Researcher: The target is a DUF1214 domain-containing protein from Pseudomonadota: MGALGGEELRPHLASITSRASIHSPEGHRHPLRRGRHPHAGEYKLKVNDVPVGGFWSISVYNADGYFEPNDLNAYSLNNVTAKKDKDCSIEVQFGGCTENSVNCLPIVQGWNYMVRLYRPHKETLDGAWKFPAAMLAK

The starting nanobody, numbered sequentially along its chain, is: QVKLEESGGGLVQAGGSLRLSCAASGSTSNVFVMGWFRQAPGKEREFVADILLALGSTYYADSVKGRFTIYRDNYKNTVYLQMNSLKPEDTAVYYCNAIDSIFWPEYWGQGTQVTVSS

In silico complex, binder last:
């Protein structure tokens, strides 16, 4: 009975995790999630021409893999709802979000994100194309 | 919370047709995909078809392509599965599934039995 969920059973859905791509200088899961002075920078990624036949999304999670409540009620965005630049690219900001921020997802110490790709094309599956990583901007 | 209610199952002879319905109710504004899975006795649940609600884009398992059509009601969160040219291999309990785009919880219906006699 339902050992696998609907996402896992869909042959046309792939997911890519950040694997804590936002690391402390030590490059490991750091006790900073217990620390008093977490560094919550601003991170960005920019993506164009994601090779999917339909839909992609980004969801942000806390260190334990859960959504973290926030005042903006912002946890994910996708290629349908995100605002596009003139060249059809989408820039996503992680952290430093305000009510007026565009494509911005709040973060907490130890955060990570998951990209879900609906109908990924071959180059995503074989690694010839990679979803851009979030990079520190401030 | 989203609640899914399937209907339209039954007994039909091979070559026949059935239409399944799945009505979604509750907090449905962020449901982005609805679809159908099926489970035959002694087998694992398998994907049948789904539809992206915002885009209308559909996807089908190879075993049902050309025979089944998934579509939605423009005014309701109701999804239909038109099943034509039914085969005994299509006999299963058919389950509706929906996924919410905000928290990604998924929802399942209780299932509706489809039995195709030879």
């Amino acid at each position: 009975m339902g050992a696998l969920g609907g996402e896992e059973l869909r042959p046309h859905l792939a997911s890519i995790t950040s694997r804590a791509s936002i690391h402390s200088p030590e490059g490991h899961r750091h006790p900073l999630r217990r620390g008093r002075h977490p560094h919550a920078g601003e991170y960005k990624l920019k993506v164009n021409d994601v090779p999917v036949g339909g839909f992609w999304s980004i969801s942000v999670y806390n260190a334990d893999g859960y959504f973290e409540p926030n005042d903006l009620n912002a946890y994910s965005l996708n290629n349908v709802t995100a605002k596009k630049d003139k060249d059809c690219s989408i820039e996503v900001q992680f952290g430093g979000c305000t009510e007026n921020s565009v494509n911005c997802l709040p973060i907490v110490q130890g955060w990570n994100y998951m990209v879900r790709l609906y109908r990924p094309h071959k180059e995503t599956l074989d690694g010839a194309w990679k979803f851009p990583a979030a990079m520190l901007a401030k | 919370q989203v609640k899914l209610e399937e209907s339209g199952g039954g007994l039909v002879q091979a070559g026949g047709s059935l239409r399944l319905s799945c009505a979604a109710s509750g907090s449905t504004s962020n449901v982005f995909v609805m679809g159908w899975f099926r489970q035959a006795p002694g087998k694992e649940r398998e994907f049948v078809a789904d539809i992206l609600l915002a885009l209308g884009s559909t996807y089908y398992a190879d075993s049902v392509k050309g025979r089944f059509t998934i579509y939605r009601d423009n005014y309701k969160n109701t999804v239909y599965l038109q099943m034509n040219s039914l085969k005994p291999e299509d006999t299963a309990v058919y389950y509706c599934n929906a996924i919410d785009s905000i928290f990604w919880p998924e929802y399942w219906g209780q299932g509706t039995q489809v039995t195709v006699s030879s």

Modeller: Every structure and every gain, loss or tie here is computed, not measured.

Researcher: In the binder, Asp50 salt-bridges to target Arg10, Tyr59 lies against target His12 and Arg119, Ile102 grazes target Tyr75, and Glu106 sits near target Glu8. What is the net effect of Asp50Gln, Tyr59Asp, Ile102Trp and Glu106Lys?

Modeller: A predicted loss in binding, with no reliable placement. Losing the salt bridge may outweigh any relief of repulsion near target Glu8.

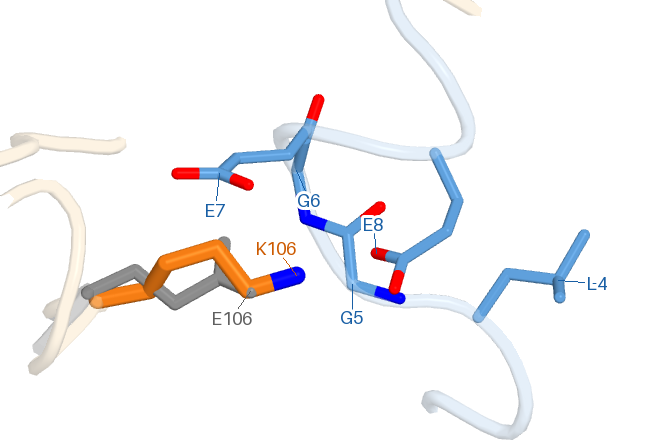
Glu106Lys overlaid on the parent's pose near target Glu7 and Glu8, with the old side chain gray, the new orange and the target blue. In every panel, a dashed line is a polar contact in that particular model; only those that persist from model to model count as bonds in the text.

Researcher: CDR2's Leu52 rests on target Gly54 and Tyr118. Does Leu52Trp weaken the interaction?

Modeller: Yes, it is predicted to, and the docking becomes uncertain. The indole may be too bulky here.

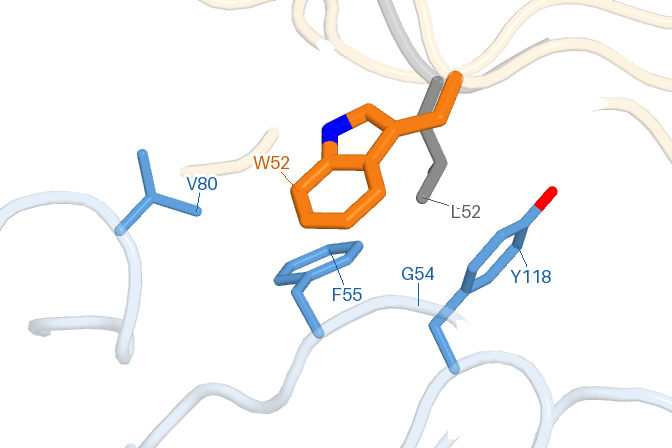
Leu52Trp beside target Gly54, Phe55 and Tyr118.

Researcher: Phe32 contacts target Phe55, and Ser101's backbone hydrogen-bonds to target Ser76. Tell me whether Phe32Tyr and Ser101Asn, with Tyr59Gln beside target His12, gain or lose affinity.

Modeller: The mutant loses predicted affinity. Without a trustworthy structure, the cause stays open.

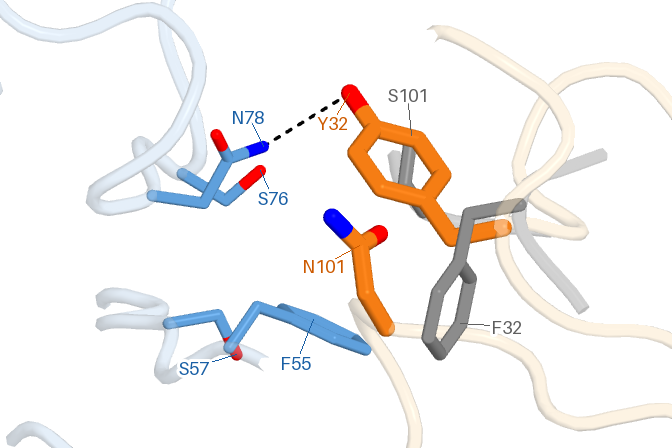
Ser101Asn and Phe32Tyr near target Phe55, Ser76 and Asn78.

Researcher: Thr58's backbone bonds to target Arg119, while Ile102 only brushes target Tyr75 and Ser76. Do Thr58Pro and Ile102Tyr, with Phe32Gly opposite target Phe55, make a better binder?

Modeller: Yes, by prediction, and this becomes the parent. Tyr102 packs and hydrogen-bonds along target Tyr75 and Ser76. Pro58 loses the backbone bond and Gly32 loses contact, but binder Val33 and Ser101 now cover target Phe55. The tyrosine plausibly contributes, though no swap is isolated.

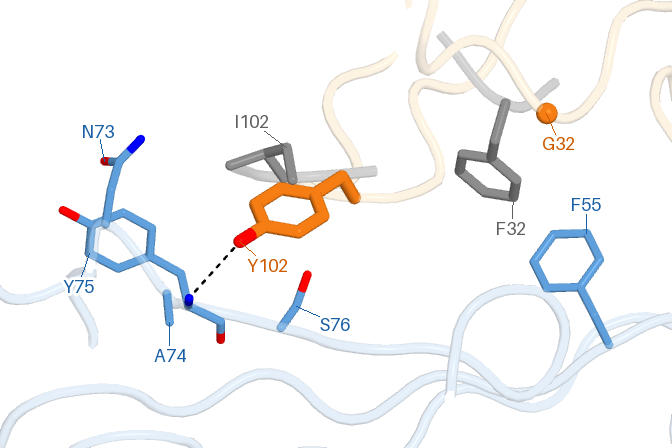
Ile102Tyr and Phe32Gly with target Phe55, Tyr75 and Ser76.

Researcher: CDR3's Trp104 now sits against target Leu13, Phe55 and Arg116 and hydrogen-bonds to target Ser57. Does Trp104Phe help or hurt?

Modeller: It hurts predicted binding. Phenylalanine reaches target Leu117 and Tyr118 but cannot donate that hydrogen bond, and binder Tyr102 leaves target Tyr75. Either loss could matter in this parent.

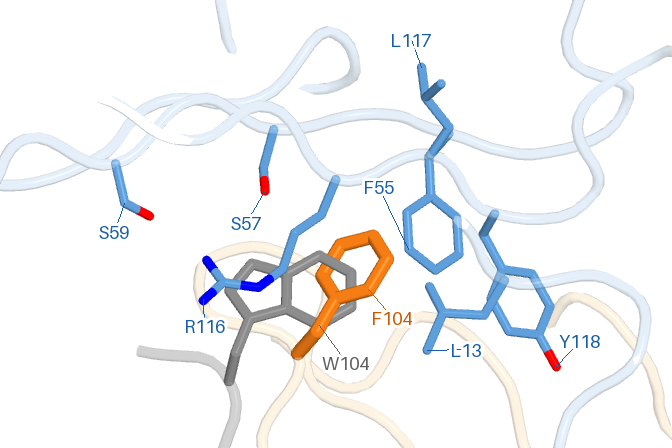
Trp104Phe among target Leu13, Phe55, Ser57 and Arg116.

Researcher: Binder Asp50 and Ser57 both engage target Arg119, and Phe103 touches target Phe67 and Tyr75. What is the net effect of Asp50His, Ser57Arg and Phe103Val?

Modeller: A large predicted loss, with no dependable pose. Removing an acid and adding a positive charge beside target Arg119 probably both cost something, as may shrinking Phe103.

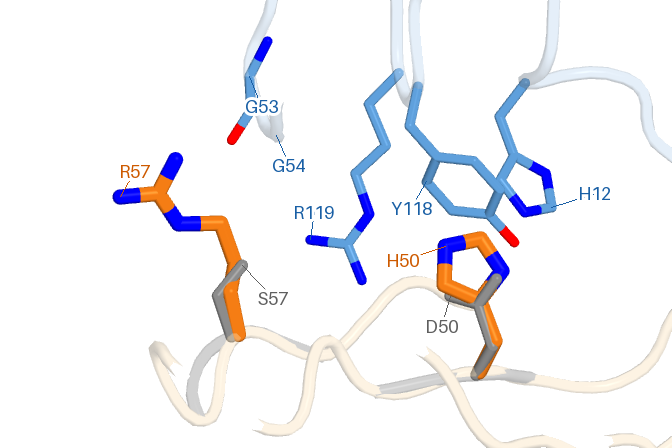
Asp50His and Ser57Arg overlaid on the parent's pose near target His12, Tyr118 and Arg119.

Researcher: Val33 contacts target Phe55 and Tyr118, Leu55 skims target Gly54, Trp104 bonds to target Ser57, and Glu106 pairs with target Arg10. Do Val33Ala, Leu55Gly, Trp104Phe and Glu106Ile weaken the interaction?

Modeller: No, the modelled interaction tightens, giving a new parent. Ala33 keeps its partners, while Gly55 and Ile106 make no lasting contact. The binder shifts, with Phe104 against target Phe55 and Arg116 through Tyr118, and Tyr102's backbone bonding to target Ser57. Trp104Phe hurt alone, so its effect may depend on the accompanying swaps.

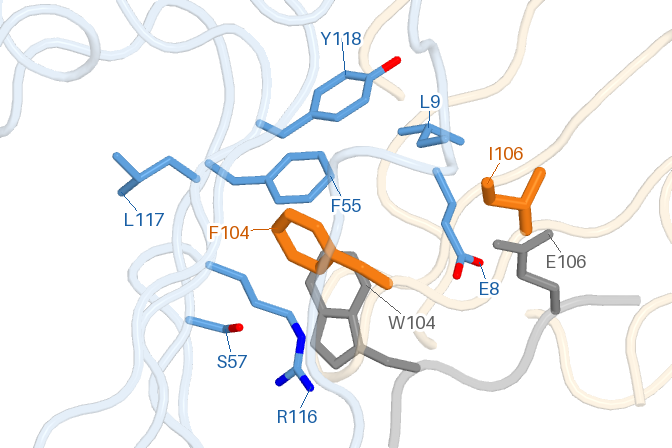
Trp104Phe and Glu106Ile with target Glu8, Leu9, Phe55 and Arg116.

Researcher: Tyr102 lies along target Ser76, Leu77 and Asn78 and hydrogen-bonds to target Thr81. Tell me whether Tyr102Ile gains or loses affinity.

Modeller: It loses affinity in the prediction. Only the backbone bond to target Ser57 survives, suggesting that a branched hydrocarbon suits this largely polar stretch poorly.

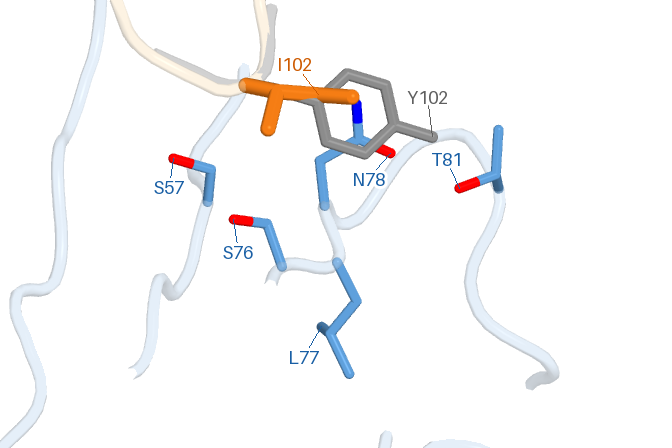
Tyr102Ile near target Ser76, Leu77, Asn78 and Thr81.

Researcher: Binder Ser57 hydrogen-bonds to target Arg119, which Tyr59 grazes. Asn97 has no steady partner, and Phe104 meets target Phe55 and Tyr118. Do Ser57Leu, Tyr59Leu, Asn97Asp and Phe104Trp make a better binder?

Modeller: No, a worse one by prediction. Asp97 gains a salt bridge to target Arg10 and Trp104 reaches target Ser18, but Leu57 keeps only its backbone bond. The binder also moves, pulling Phe103 off target Ser59 and Ser76. Those losses may outweigh the gains.

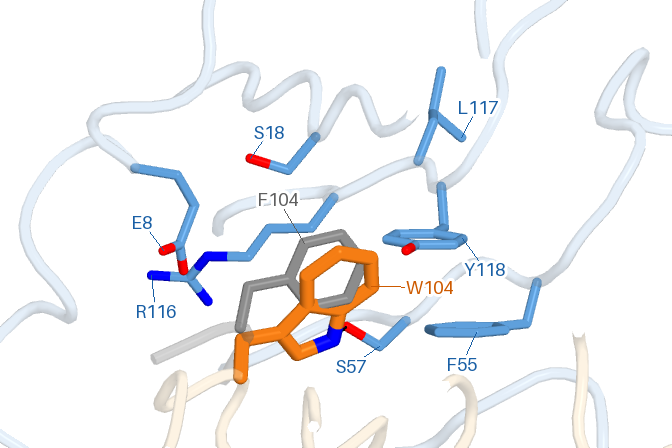
Phe104Trp beside target Ser18, Phe55, Arg116 and Tyr118.

Researcher: Asp50 binds target Tyr118 and Arg119, Ile51 brushes that arginine, Phe103 contacts target Ser59, Phe67 and Ser76, and Ile106 is free. Do Asp50Ile, Ile51Asn, Phe103Leu and Ile106Thr help or hurt?

Modeller: They hurt predicted binding badly, leaving no credible pose. Again the acid at 50 and the ring at 103 disappear together, so either could be responsible.

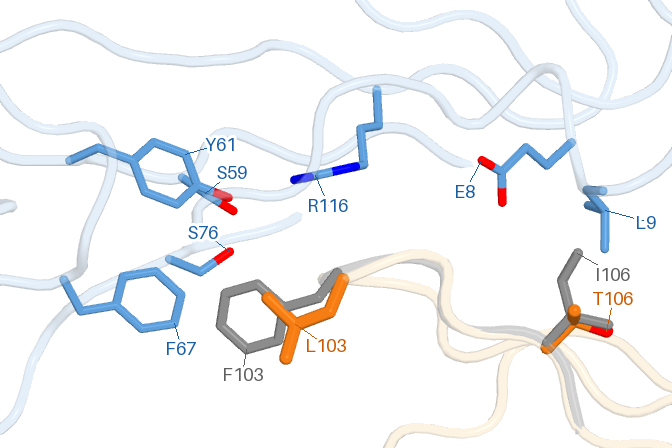
Phe103Leu and Ile106Thr overlaid on the parent's pose near target Leu9, Ser59, Phe67 and Arg116.

Researcher: Ser101 touches target Phe55 and hydrogen-bonds to target Asn78. What is the net effect of Ser101Leu?

Modeller: A net gain in predicted binding, and it is carried forward. Leucine packs against target Phe55, Asn78 and Val80, probably burying nonpolar surface that serine cannot cover. As the binder resettles, Tyr102 takes over the bond to target Asn78, and Phe103 reaches target Phe55 and Trp56.

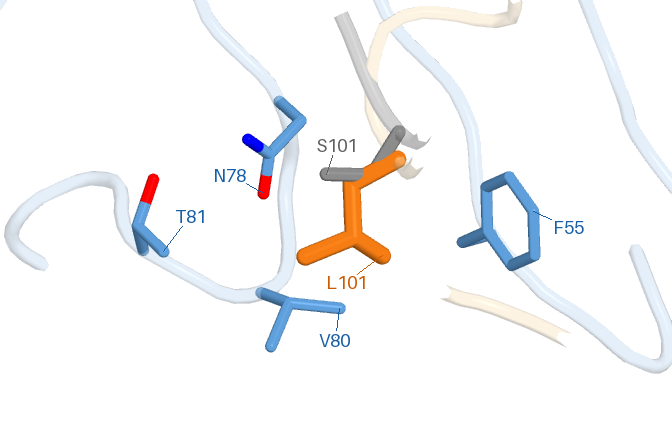
Ser101Leu with target Phe55, Asn78, Val80 and Thr81.

Researcher: Leu52 now contacts target Gly54, Phe55, Tyr118 and Arg119. Tyr59 lightly touches target His12 and Arg119, and Asp100 grazes target Phe55. Do Leu52Arg, Tyr59Asp and Asp100Tyr weaken the interaction?

Modeller: Yes, greatly, in the prediction, and no clear arrangement emerges. Arginine at 52 could crowd the site and repel target Arg119, though the other swaps may share the blame.

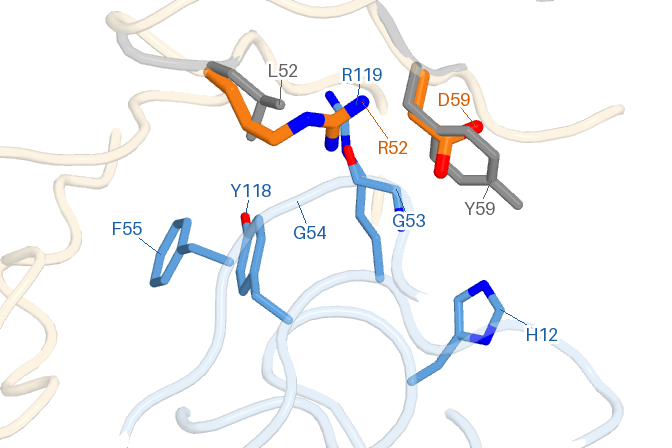
Leu52Arg and Tyr59Asp overlaid on the parent's pose near target His12, Phe55, Tyr118 and Arg119.

Researcher: Leu52 still has those contacts, Tyr102 runs along target Ser76 to Asn78, and Ile106 has no stable partner. Tell me whether Leu52Asn, Tyr102Asn and Ile106Tyr gain or lose affinity.

Modeller: Together they gain predicted affinity and become the parent. The pose changes, and Tyr106 lies on the target helix at Gly6 and Glu7, hydrogen-bonding to Glu7's backbone and side chain. Asn52 retains only target Tyr118. Asn102 keeps the bond to target Asn78, so polarity may matter more than a ring there. The helix contact could explain the gain, but it isn't tested alone.

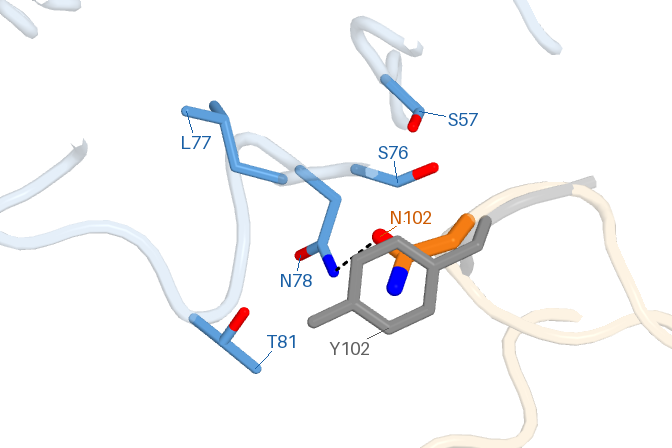
Tyr102Asn beside target Ser76, Leu77 and Asn78.

Researcher: Phe103 now nestles among target Leu13, Phe55, Trp56, Ser57 and Arg116 through Tyr118. Phe104 lacks steady contact, Asp100 skims target Phe55, and Tyr106 holds the helix. Do Asp100Ala, Phe103Arg, Phe104Val and Tyr106Ser make a better binder?

Modeller: No, the prediction is for a far worse one. Arg103 abandons that pocket and touches only target Phe67, while Ser106 merely bonds to target Gly6's backbone. Val104 picks up target Glu7 and Arg116, apparently too little to replace the aromatic packing.

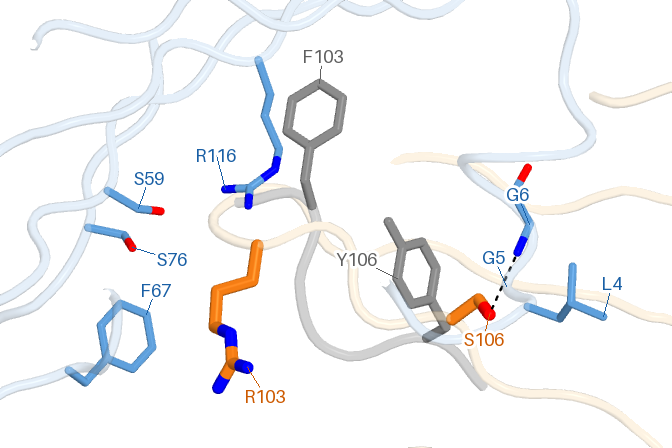
Phe103Arg and Tyr106Ser with target Gly6, Phe67 and Arg116.

Researcher: CDR1's Asn30 just reaches target Thr81. Does Asn30Ser help or hurt?

Modeller: Neither; predicted binding is about the same, so the parent stays. Serine drops that faint contact, which presumably contributes little.

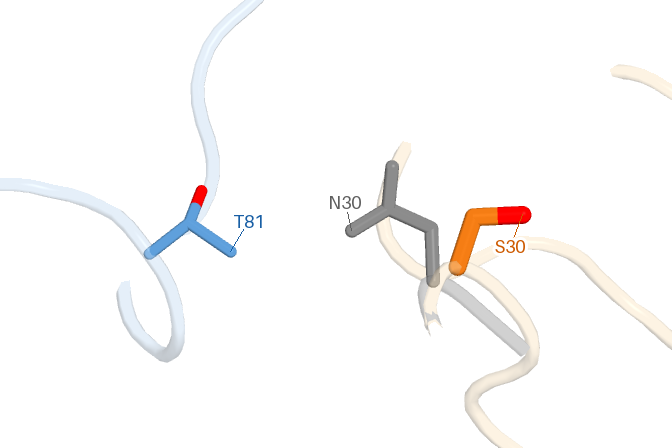
Asn30Ser near target Thr81.

Researcher: Gly32 skims target Phe55, and Tyr59 rests on target His12 and Arg119. What is the net effect of Gly32Ser and Tyr59Thr, with Asn30Asp near target Thr81?

Modeller: A large loss in computed binding, with the placement unresolved. Threonine may be too short to replace the ring, although Tyr59 never changes alone.

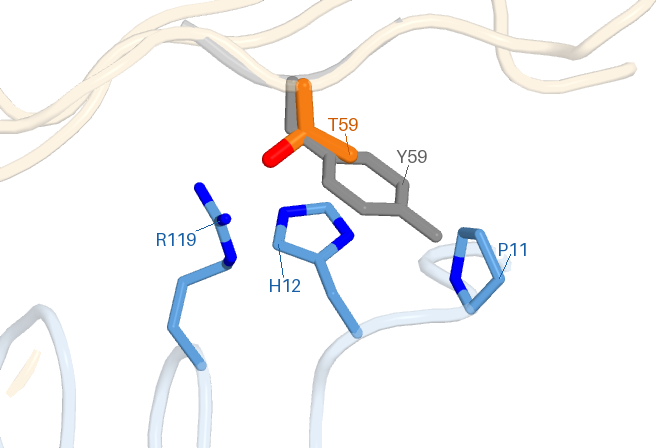
Tyr59Thr overlaid on the parent's pose near target Pro11, His12 and Arg119.

Researcher: Ile51 grazes target Tyr118, Tyr59 spans target His12 and Arg119, and Tyr106 bonds to target Glu7. Do Ile51Trp, Tyr59Leu and Tyr106Leu weaken the interaction?

Modeller: Yes, the predicted weakening is large. Trp51 hardly engages, Leu59 keeps only target His12, and Leu106 only target Gly6. Binder Asp50 and Ser57 regain bonds to target Arg119, but these seem unable to offset the lost tyrosines.

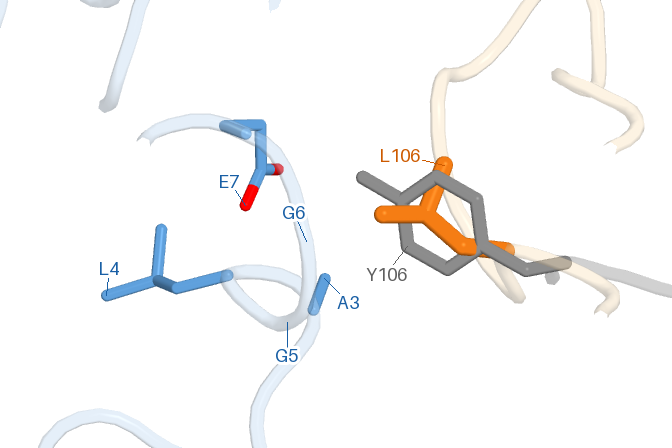
Tyr106Leu beside target Gly5, Gly6 and Glu7.

Researcher: Which design is best overall?

Modeller: The current parent, carrying Phe32Gly, Val33Ala, Leu52Asn, Leu55Gly, Thr58Pro, Ser101Leu, Ile102Asn, Trp104Phe and Glu106Tyr. It is predicted to bind far better than the start, with a confidently modelled interface: QVKLEESGGGLVQAGGSLRLSCAASGSTSNVGAMGWFRQAPGKEREFVADINLAGGSPYYADSVKGRFTIYRDNYKNTVYLQMNSLKPEDTAVYYCNAIDLNFFPYYWGQGTQVTVSS

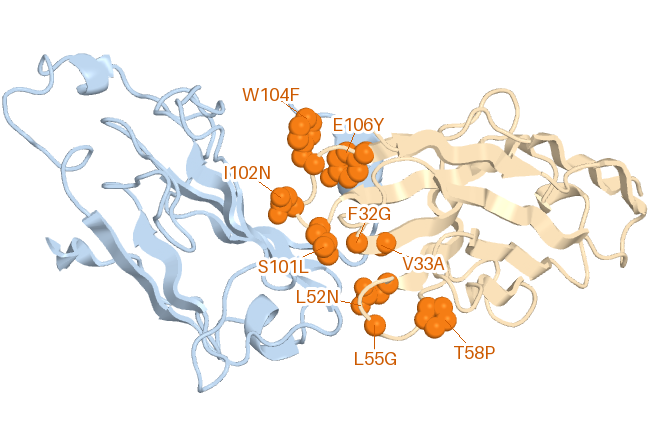
The final complex, target pale blue and binder pale orange, with side chains that differ from the start as orange spheres.

Researcher: What does this target want from a binder?

Modeller: The predictions favor a CDR3 with aromatic Phe103 in the pocket around target Phe55 and Tyr118, nonpolar Leu101 against target Phe55 and Val80, a hydrogen-bonding side chain at 102 near target Asn78, and Tyr106 on the helix at target Glu7. Of these, only the preferences at 101 and 102 have support from single swaps.

They also favor keeping acidic Asp50 for target Arg10, His12 and Tyr118, and aromatic Tyr59 for target His12 and Arg119. Binder Phe37, Phe47, Asn97 and Ile99 surround target Arg10, while framework Trp108 covers target Gly5 and Leu9.

They disfavor bulk at 52 and, on evidence from combined swaps, positive charge near target Arg119 or replacing Asp50, Tyr59, Phe103 or Tyr106. Because the modelled pose moves, each swap needs judging in its own parent.